Engineer: The target is a PBP superfamily domain-containing protein from Gammaproteobacteria, possibly a single domain of it, and the design is a 79-residue minibinder.

Target: MLAVVLWCCTVKSAAASTVVVNNSVVLDKLTSAQLRSIFTMRQIQWPDGSPIYVVVLPDDSAEHQRFSREQLRLFPYQLTNIWDRQSFSGTASRPWLAKDQAHMMELLRTTPGSIGYVEQYQADPAVKEVRIE

Starting binder: SERERIKREIYRLMRIAAEEADELSDEELIEILEEIERLAQRLAELTVTPEESEEWIDILFAYNDVAEEIEEKIERRRQ

Where do they meet?

Analyst: At a largely helical site where target arginines R36, R42, R73 and R85 accompany hydrophobic L74 and I82 and polar Y77, Q78 and N81. The binder presents helix 3 and part of helix 2. All structures and binding changes here are computed predictions, unconfirmed by measurement.

Engineer: Call the best binder so far the parent sequence. The first trial makes E37R and I57R. In helix 2, E37 hydrogen-bonds to target Y77; in helix 3, I57 rests against target R42 and I82. What happens?

Analyst: Predicted binding is reduced, and the parent sequence stays. No reliable bound arrangement emerges. A positive charge beside target R42 may be repelled, but either replacement could be responsible.

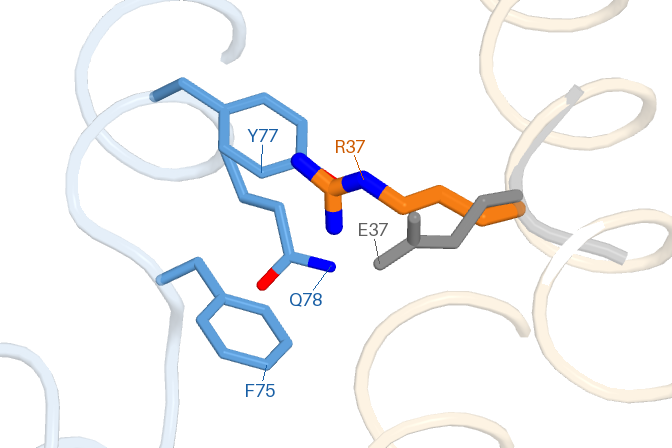
E37R overlaid on the parent pose, with the old side chain gray, the new one orange and target F75, Y77 and Q78 blue. Each close-up shows one of several predicted models, with close polar atoms joined by dashes; the text follows the consensus of the predictions, so the two can differ.

Engineer: What about D58E with N64L, in helix 3? D58 forms a salt bridge with target R42, while N64 hydrogen-bonds to target Q78 and the R73 backbone.

Analyst: Predicted binding is essentially unchanged, so neither is kept. The binder sits differently, with E58 pairing with target R85 and L64 lying against target A33 and R42. These contacts may compensate for those lost.

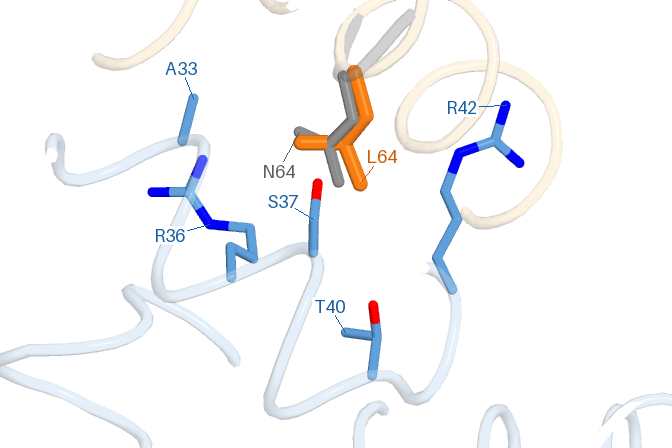
N64L near target A33 and R42, with the old binder overlaid on the new pose.

Engineer: Next are W56L, F61S and N64Q, all in helix 3. W56 lies against target N81, I82 and R85, F61 against target R36 and L74, and N64 makes those hydrogen bonds.

Analyst: This is a poorer predicted binder and is dropped. Its placement is uncertain. Shrinking the aromatics probably costs packing, and glutamine may overreach asparagine's partners, but the effects cannot be separated.

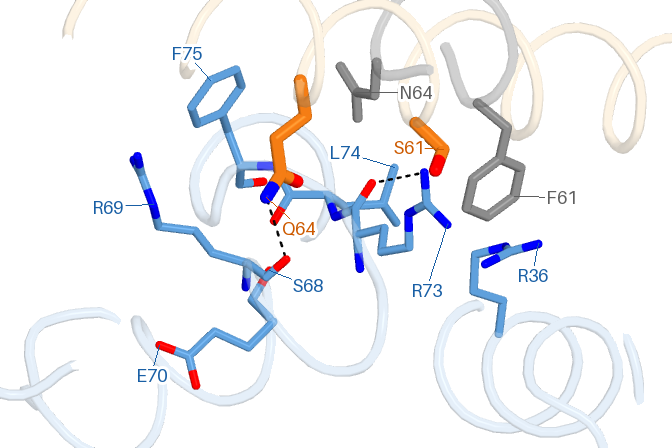
N64Q and F61S with target R36, R73 and L74.

Engineer: And V48Q, S53Y and F61D? Loop residue V48 grazes target S89, S53 in helix 3 grazes target Q86, and F61 meets target R36 and L74.

Analyst: The variant comes out far behind in the prediction, with no dependable pose, and is discarded. Aspartate would cover target L74 poorly, though the bulky tyrosine or the loop replacement could also contribute.

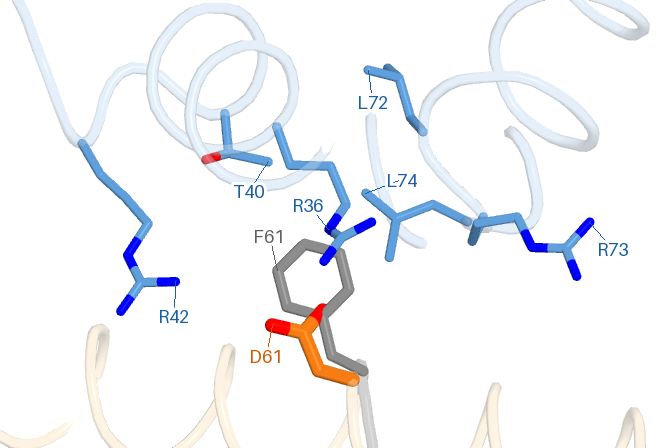
F61D overlaid on the parent pose, near target R36, T40 and L74.

Engineer: How about A17L, A44F and E72K? The backbone of A44, in helix 2, hydrogen-bonds to target R85. A17 in helix 1 and E72 in helix 3 make no consistent contact.

Analyst: This is expected to be a much stronger binder and becomes the parent sequence. F44 keeps the backbone bond and settles against target N81 and R85. Elsewhere, binder P50 meets target S89, F61 reaches target T40, and D65 pairs with target R36. Binder E54 loses its packing against target R42, and E68 its salt bridge to target R73. A ring can cover flat amide and guanidinium groups, making F44 a plausible contributor, although it is not tested alone.

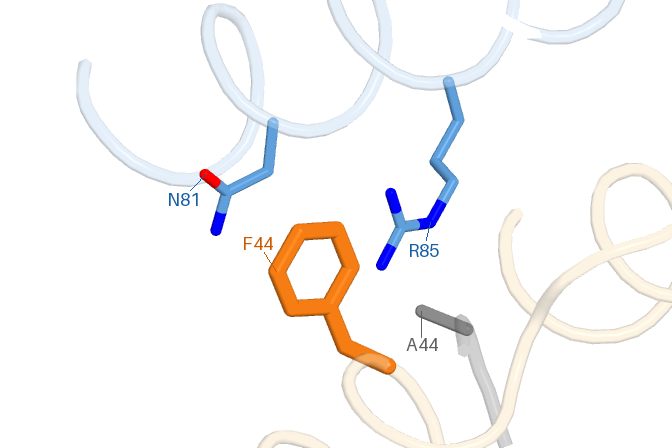
A44F beside target N81 and R85.

Engineer: Now I30N and E34S, in helix 2. I30 has no lasting contact, and E34 just brushes target L2.

Analyst: Predicted binding is about the same, and neither carries forward. The new residues do not engage the target, suggesting these positions are peripheral.

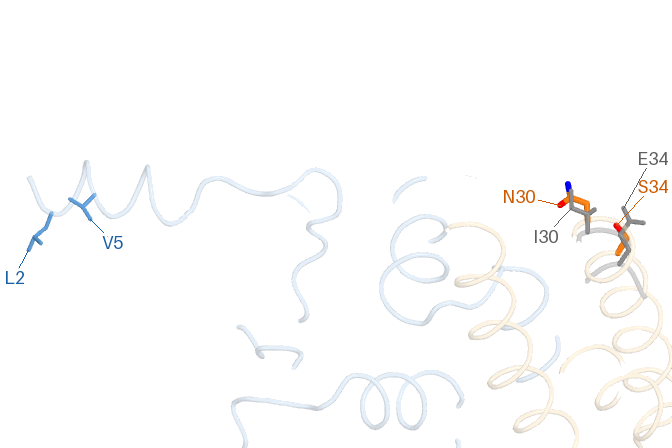
I30N and E34S with target L2 and V5.

Engineer: What of E75A, at a helix 3 position without a regular target partner?

Analyst: It comes out roughly level and is not kept. Alanine finds no partner either. The salt bridge from binder E68 to target R73 returns, with no evident benefit.

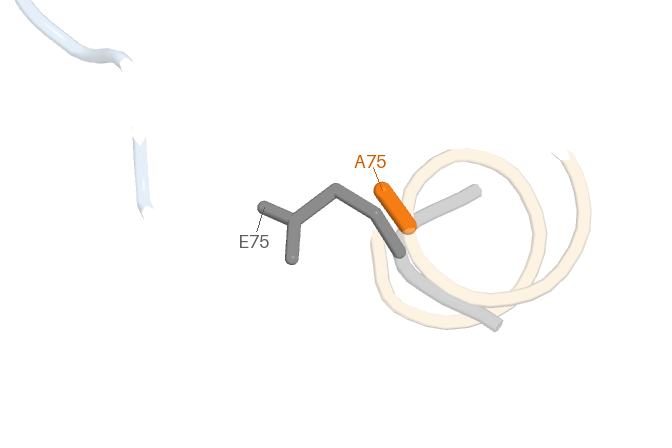
E75A, with no target residue close enough to draw.

Engineer: Then S53T and V66L, in helix 3? S53 now lightly touches target R85 and Q86; V66 has no stable contact.

Analyst: The modelled interaction gets stronger, and both join the parent sequence. T53 only skims target R85, L66 remains uninvolved, and binder P50 gains packing against target T91. The larger side chains might adjust the binder's own packing, but the contacts do not establish which matters.

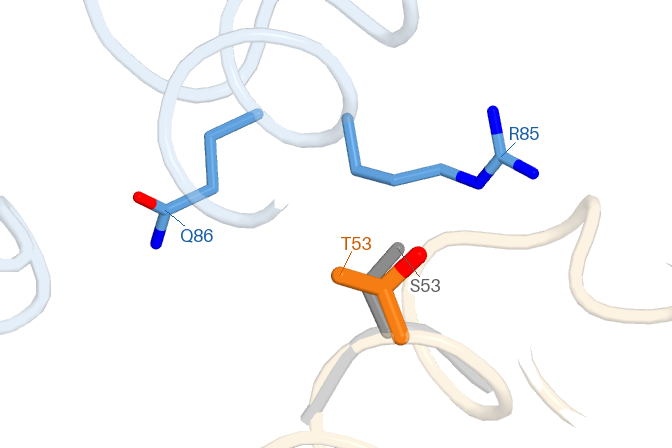
S53T beside target R85 and Q86.

Engineer: Take D65W with E75F. D65, in helix 3, forms salt bridges with target R36 and R73, while E75 has no partner.

Analyst: Predicted binding is greatly reduced, so the parent sequence stands. No convincing complex forms in the model. Losing an acid between arginines and adding bulk there is a likely cause, though E75F is not excluded.

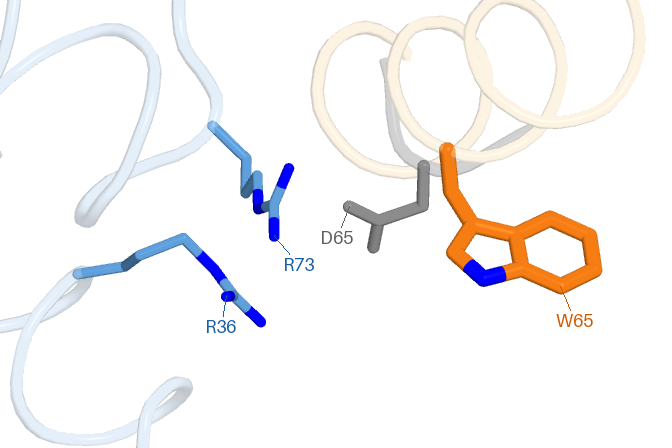
D65W with target R36 and R73.

Engineer: What about T47S, E54K and I57L? Loop residue T47 makes a backbone hydrogen bond to target R85. E54, in helix 3, has a backbone hydrogen bond and a salt bridge to target R42. I57 contacts target R42 and I82.

Analyst: This is a far poorer predicted binder, with no trustworthy placement, and is dropped. Lysine could repel target R42, and leucine may fit differently from isoleucine. No single replacement can be blamed.

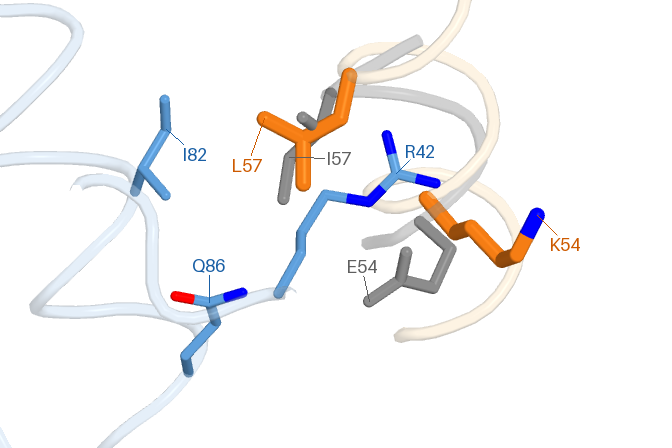
I57L and E54K with target R42, I82 and Q86.

Engineer: And E54Q alone, starting from those same bonds to target R42?

Analyst: Predicted binding is practically unchanged, and E54 stays. Glutamine retains the backbone bond and hydrogen-bonds to target R42 and Q86. Binder E34 gains contact with target L2, while P50 loses target T91. A neutral polar group can apparently substitute for the charge here.

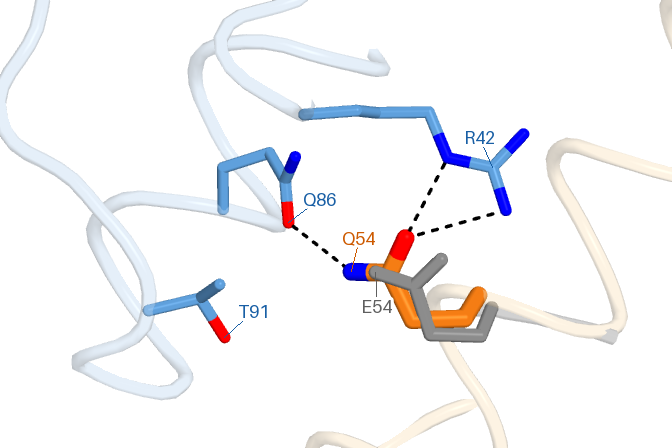
E54Q with target R42, Q86 and T91.

Engineer: Next, D65L and E68D. D65 pairs with target R36 and R73, and E68, a helical turn along, only grazes that R73.

Analyst: The modelled interaction gets much weaker, and both are discarded. The binder cannot be placed with confidence. Leucine cannot form salt bridges, which again suggests the acid at 65 matters, but again another replacement accompanies it.

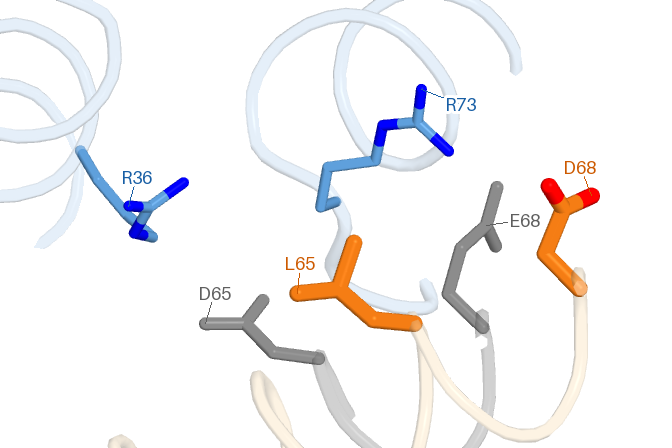
E68D and D65L beside target R36 and R73.

Engineer: What does E37N do, given the hydrogen bond from E37 to target Y77?

Analyst: It comes out about even in the prediction and is not adopted. Asparagine hardly reaches target Y77, so that bond seems to contribute little.

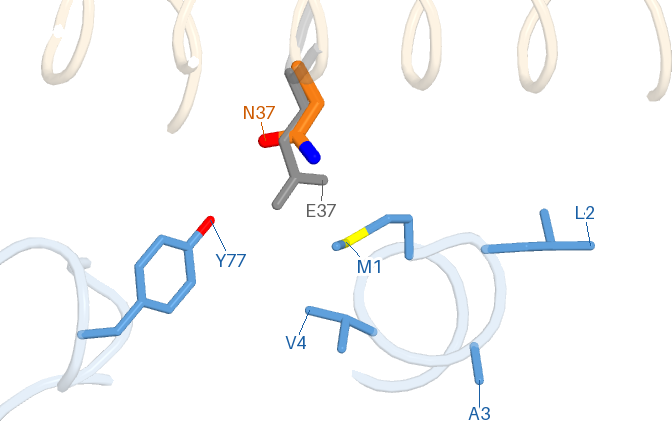
E37N near target L2, V4 and Y77.

Engineer: And N64E? N64 still hydrogen-bonds to target Q78 and the R73 backbone.

Analyst: It is expected to be a much weaker binder, so N64 stays. No clear pose emerges. Asparagine can donate a hydrogen bond to a backbone carbonyl, whereas the longer glutamate cannot. This spot probably values that geometry over negative charge, despite the nearby arginines.

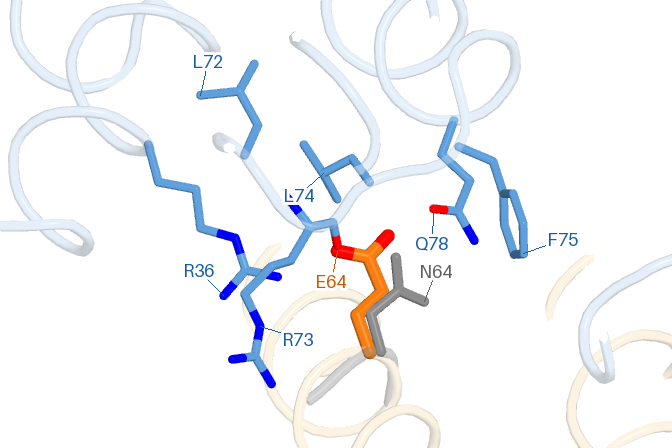
N64E overlaid on the parent pose, near target R36, R73 and Q78.

Engineer: Consider F44Y with N64A. F44 lies against target N81 and R85, bonding to the latter through its backbone, and N64 has the same partners as before.

Analyst: The pair comes out behind in the prediction and is not kept. Y44 preserves phenylalanine's contacts, while A64 touches target R73 without the hydrogen bonds. The pose shifts: binder E37 gains target F75, but P50 loses target T91, F61 loses target L74, and D65 loses its bridge to target R73. The missing amide may let the helix slip, though tyrosine could play a part.

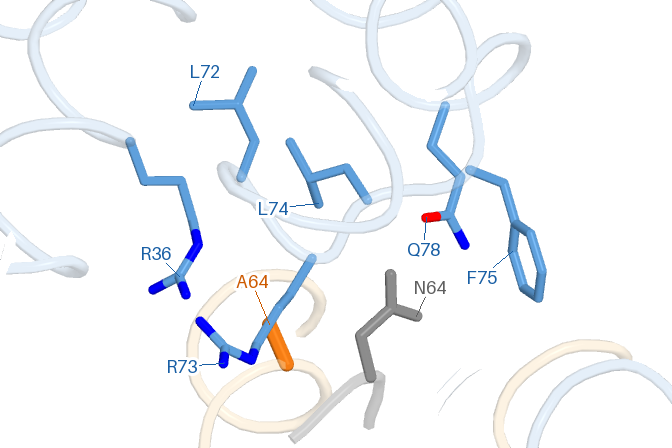
N64A with target R73, L74 and Q78.

Engineer: How about E71L, in helix 3? E71 makes only glancing contact with target V4, V5 and W7.

Analyst: Predicted binding is effectively unchanged, so E71 remains. Leucine rests against target W7, but this hydrophobic contact apparently brings no net gain.

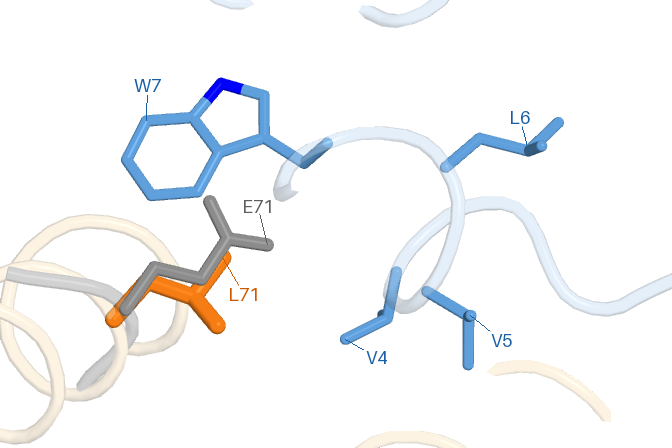
E71L near target V4, V5 and W7.

Engineer: And L60M? L60, in helix 3, nestles against target Q78 and I82.

Analyst: Predicted binding is sharply reduced, and leucine stays. Methionine merely brushes target Q78 and loses I82, and binder E54 loses its backbone bond to target R42. Branched leucine probably fills this space in a way that flexible, unbranched methionine does not, although both are hydrophobic.

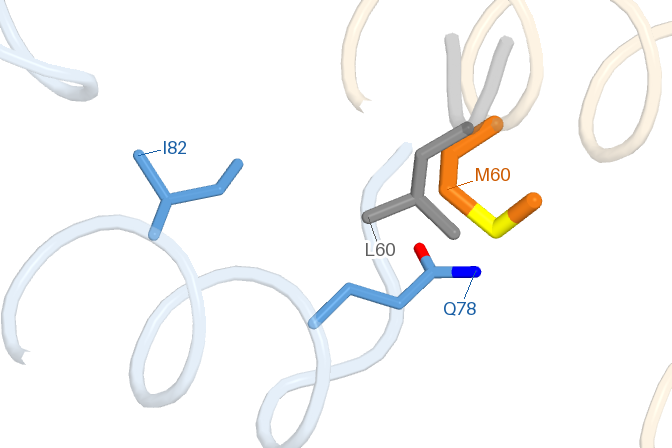
L60M beside target Q78 and I82.

Engineer: What about A40V, in helix 2, where alanine has no persistent target contact?

Analyst: This is a better predicted binder and becomes the parent sequence. Valine has no persistent contact either, so the interface does not explain the gain. Firmer packing within the binder is one possibility.

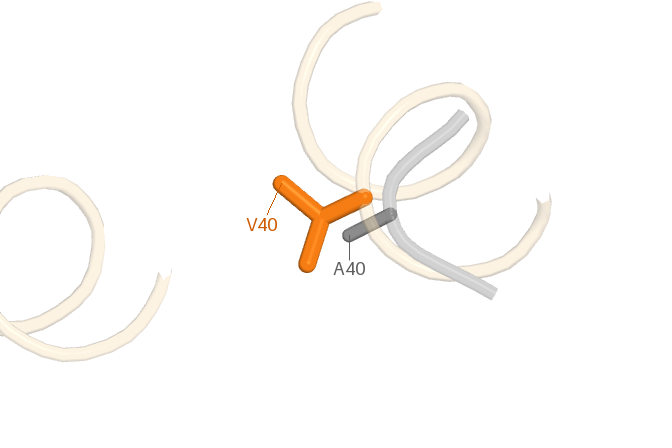
A40V, with no target residue near enough to show.

Engineer: Which design is best overall?

Analyst: The one carrying A17L, A40V, A44F, S53T, V66L and E72K. It is expected to bind far more strongly than the starting design, and its interface is confidently modelled.

Final binder: SERERIKREIYRLMRILAEEADELSDEELIEILEEIERLVQRLFELTVTPEETEEWIDILFAYNDLAEEIEKKIERRRQ

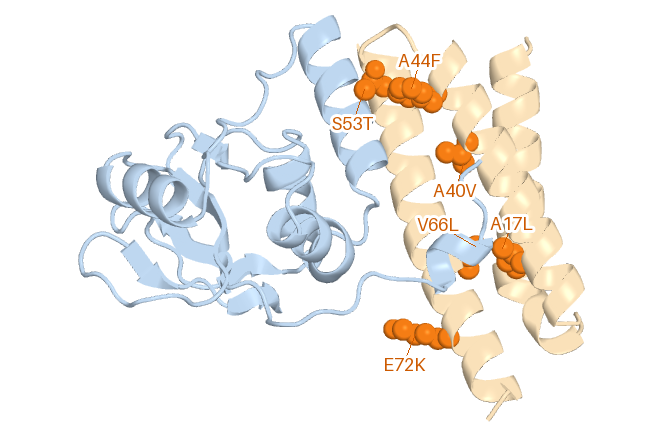
The final complex, with the target pale blue, the binder pale orange and side chains that differ from the start as orange spheres.

Engineer: So what does this target want from a binder?

Analyst: The predictions favor a closely fitted hydrophobic face on helix 3: W56, I57 and L60 around target I82, and F61 against target R36, T40 and L74. Acids flank it, with D65 facing target R36 and R73, and E54 and D58 facing target R42, although glutamine also serves at 54. In this pose they favor a short amide at 64 for target Q78 and the R73 backbone; leucine holds level only alongside D58E, in another pose. On helix 2, they favor valine at 40 and, as part of a combined change, phenylalanine at 44 against target N81 and R85.

The clearest things to avoid are methionine at 60 and glutamate at 64. Combined trials also argue against small polar residues at 61, hydrophobic residues at 65 and positive charges facing target R42.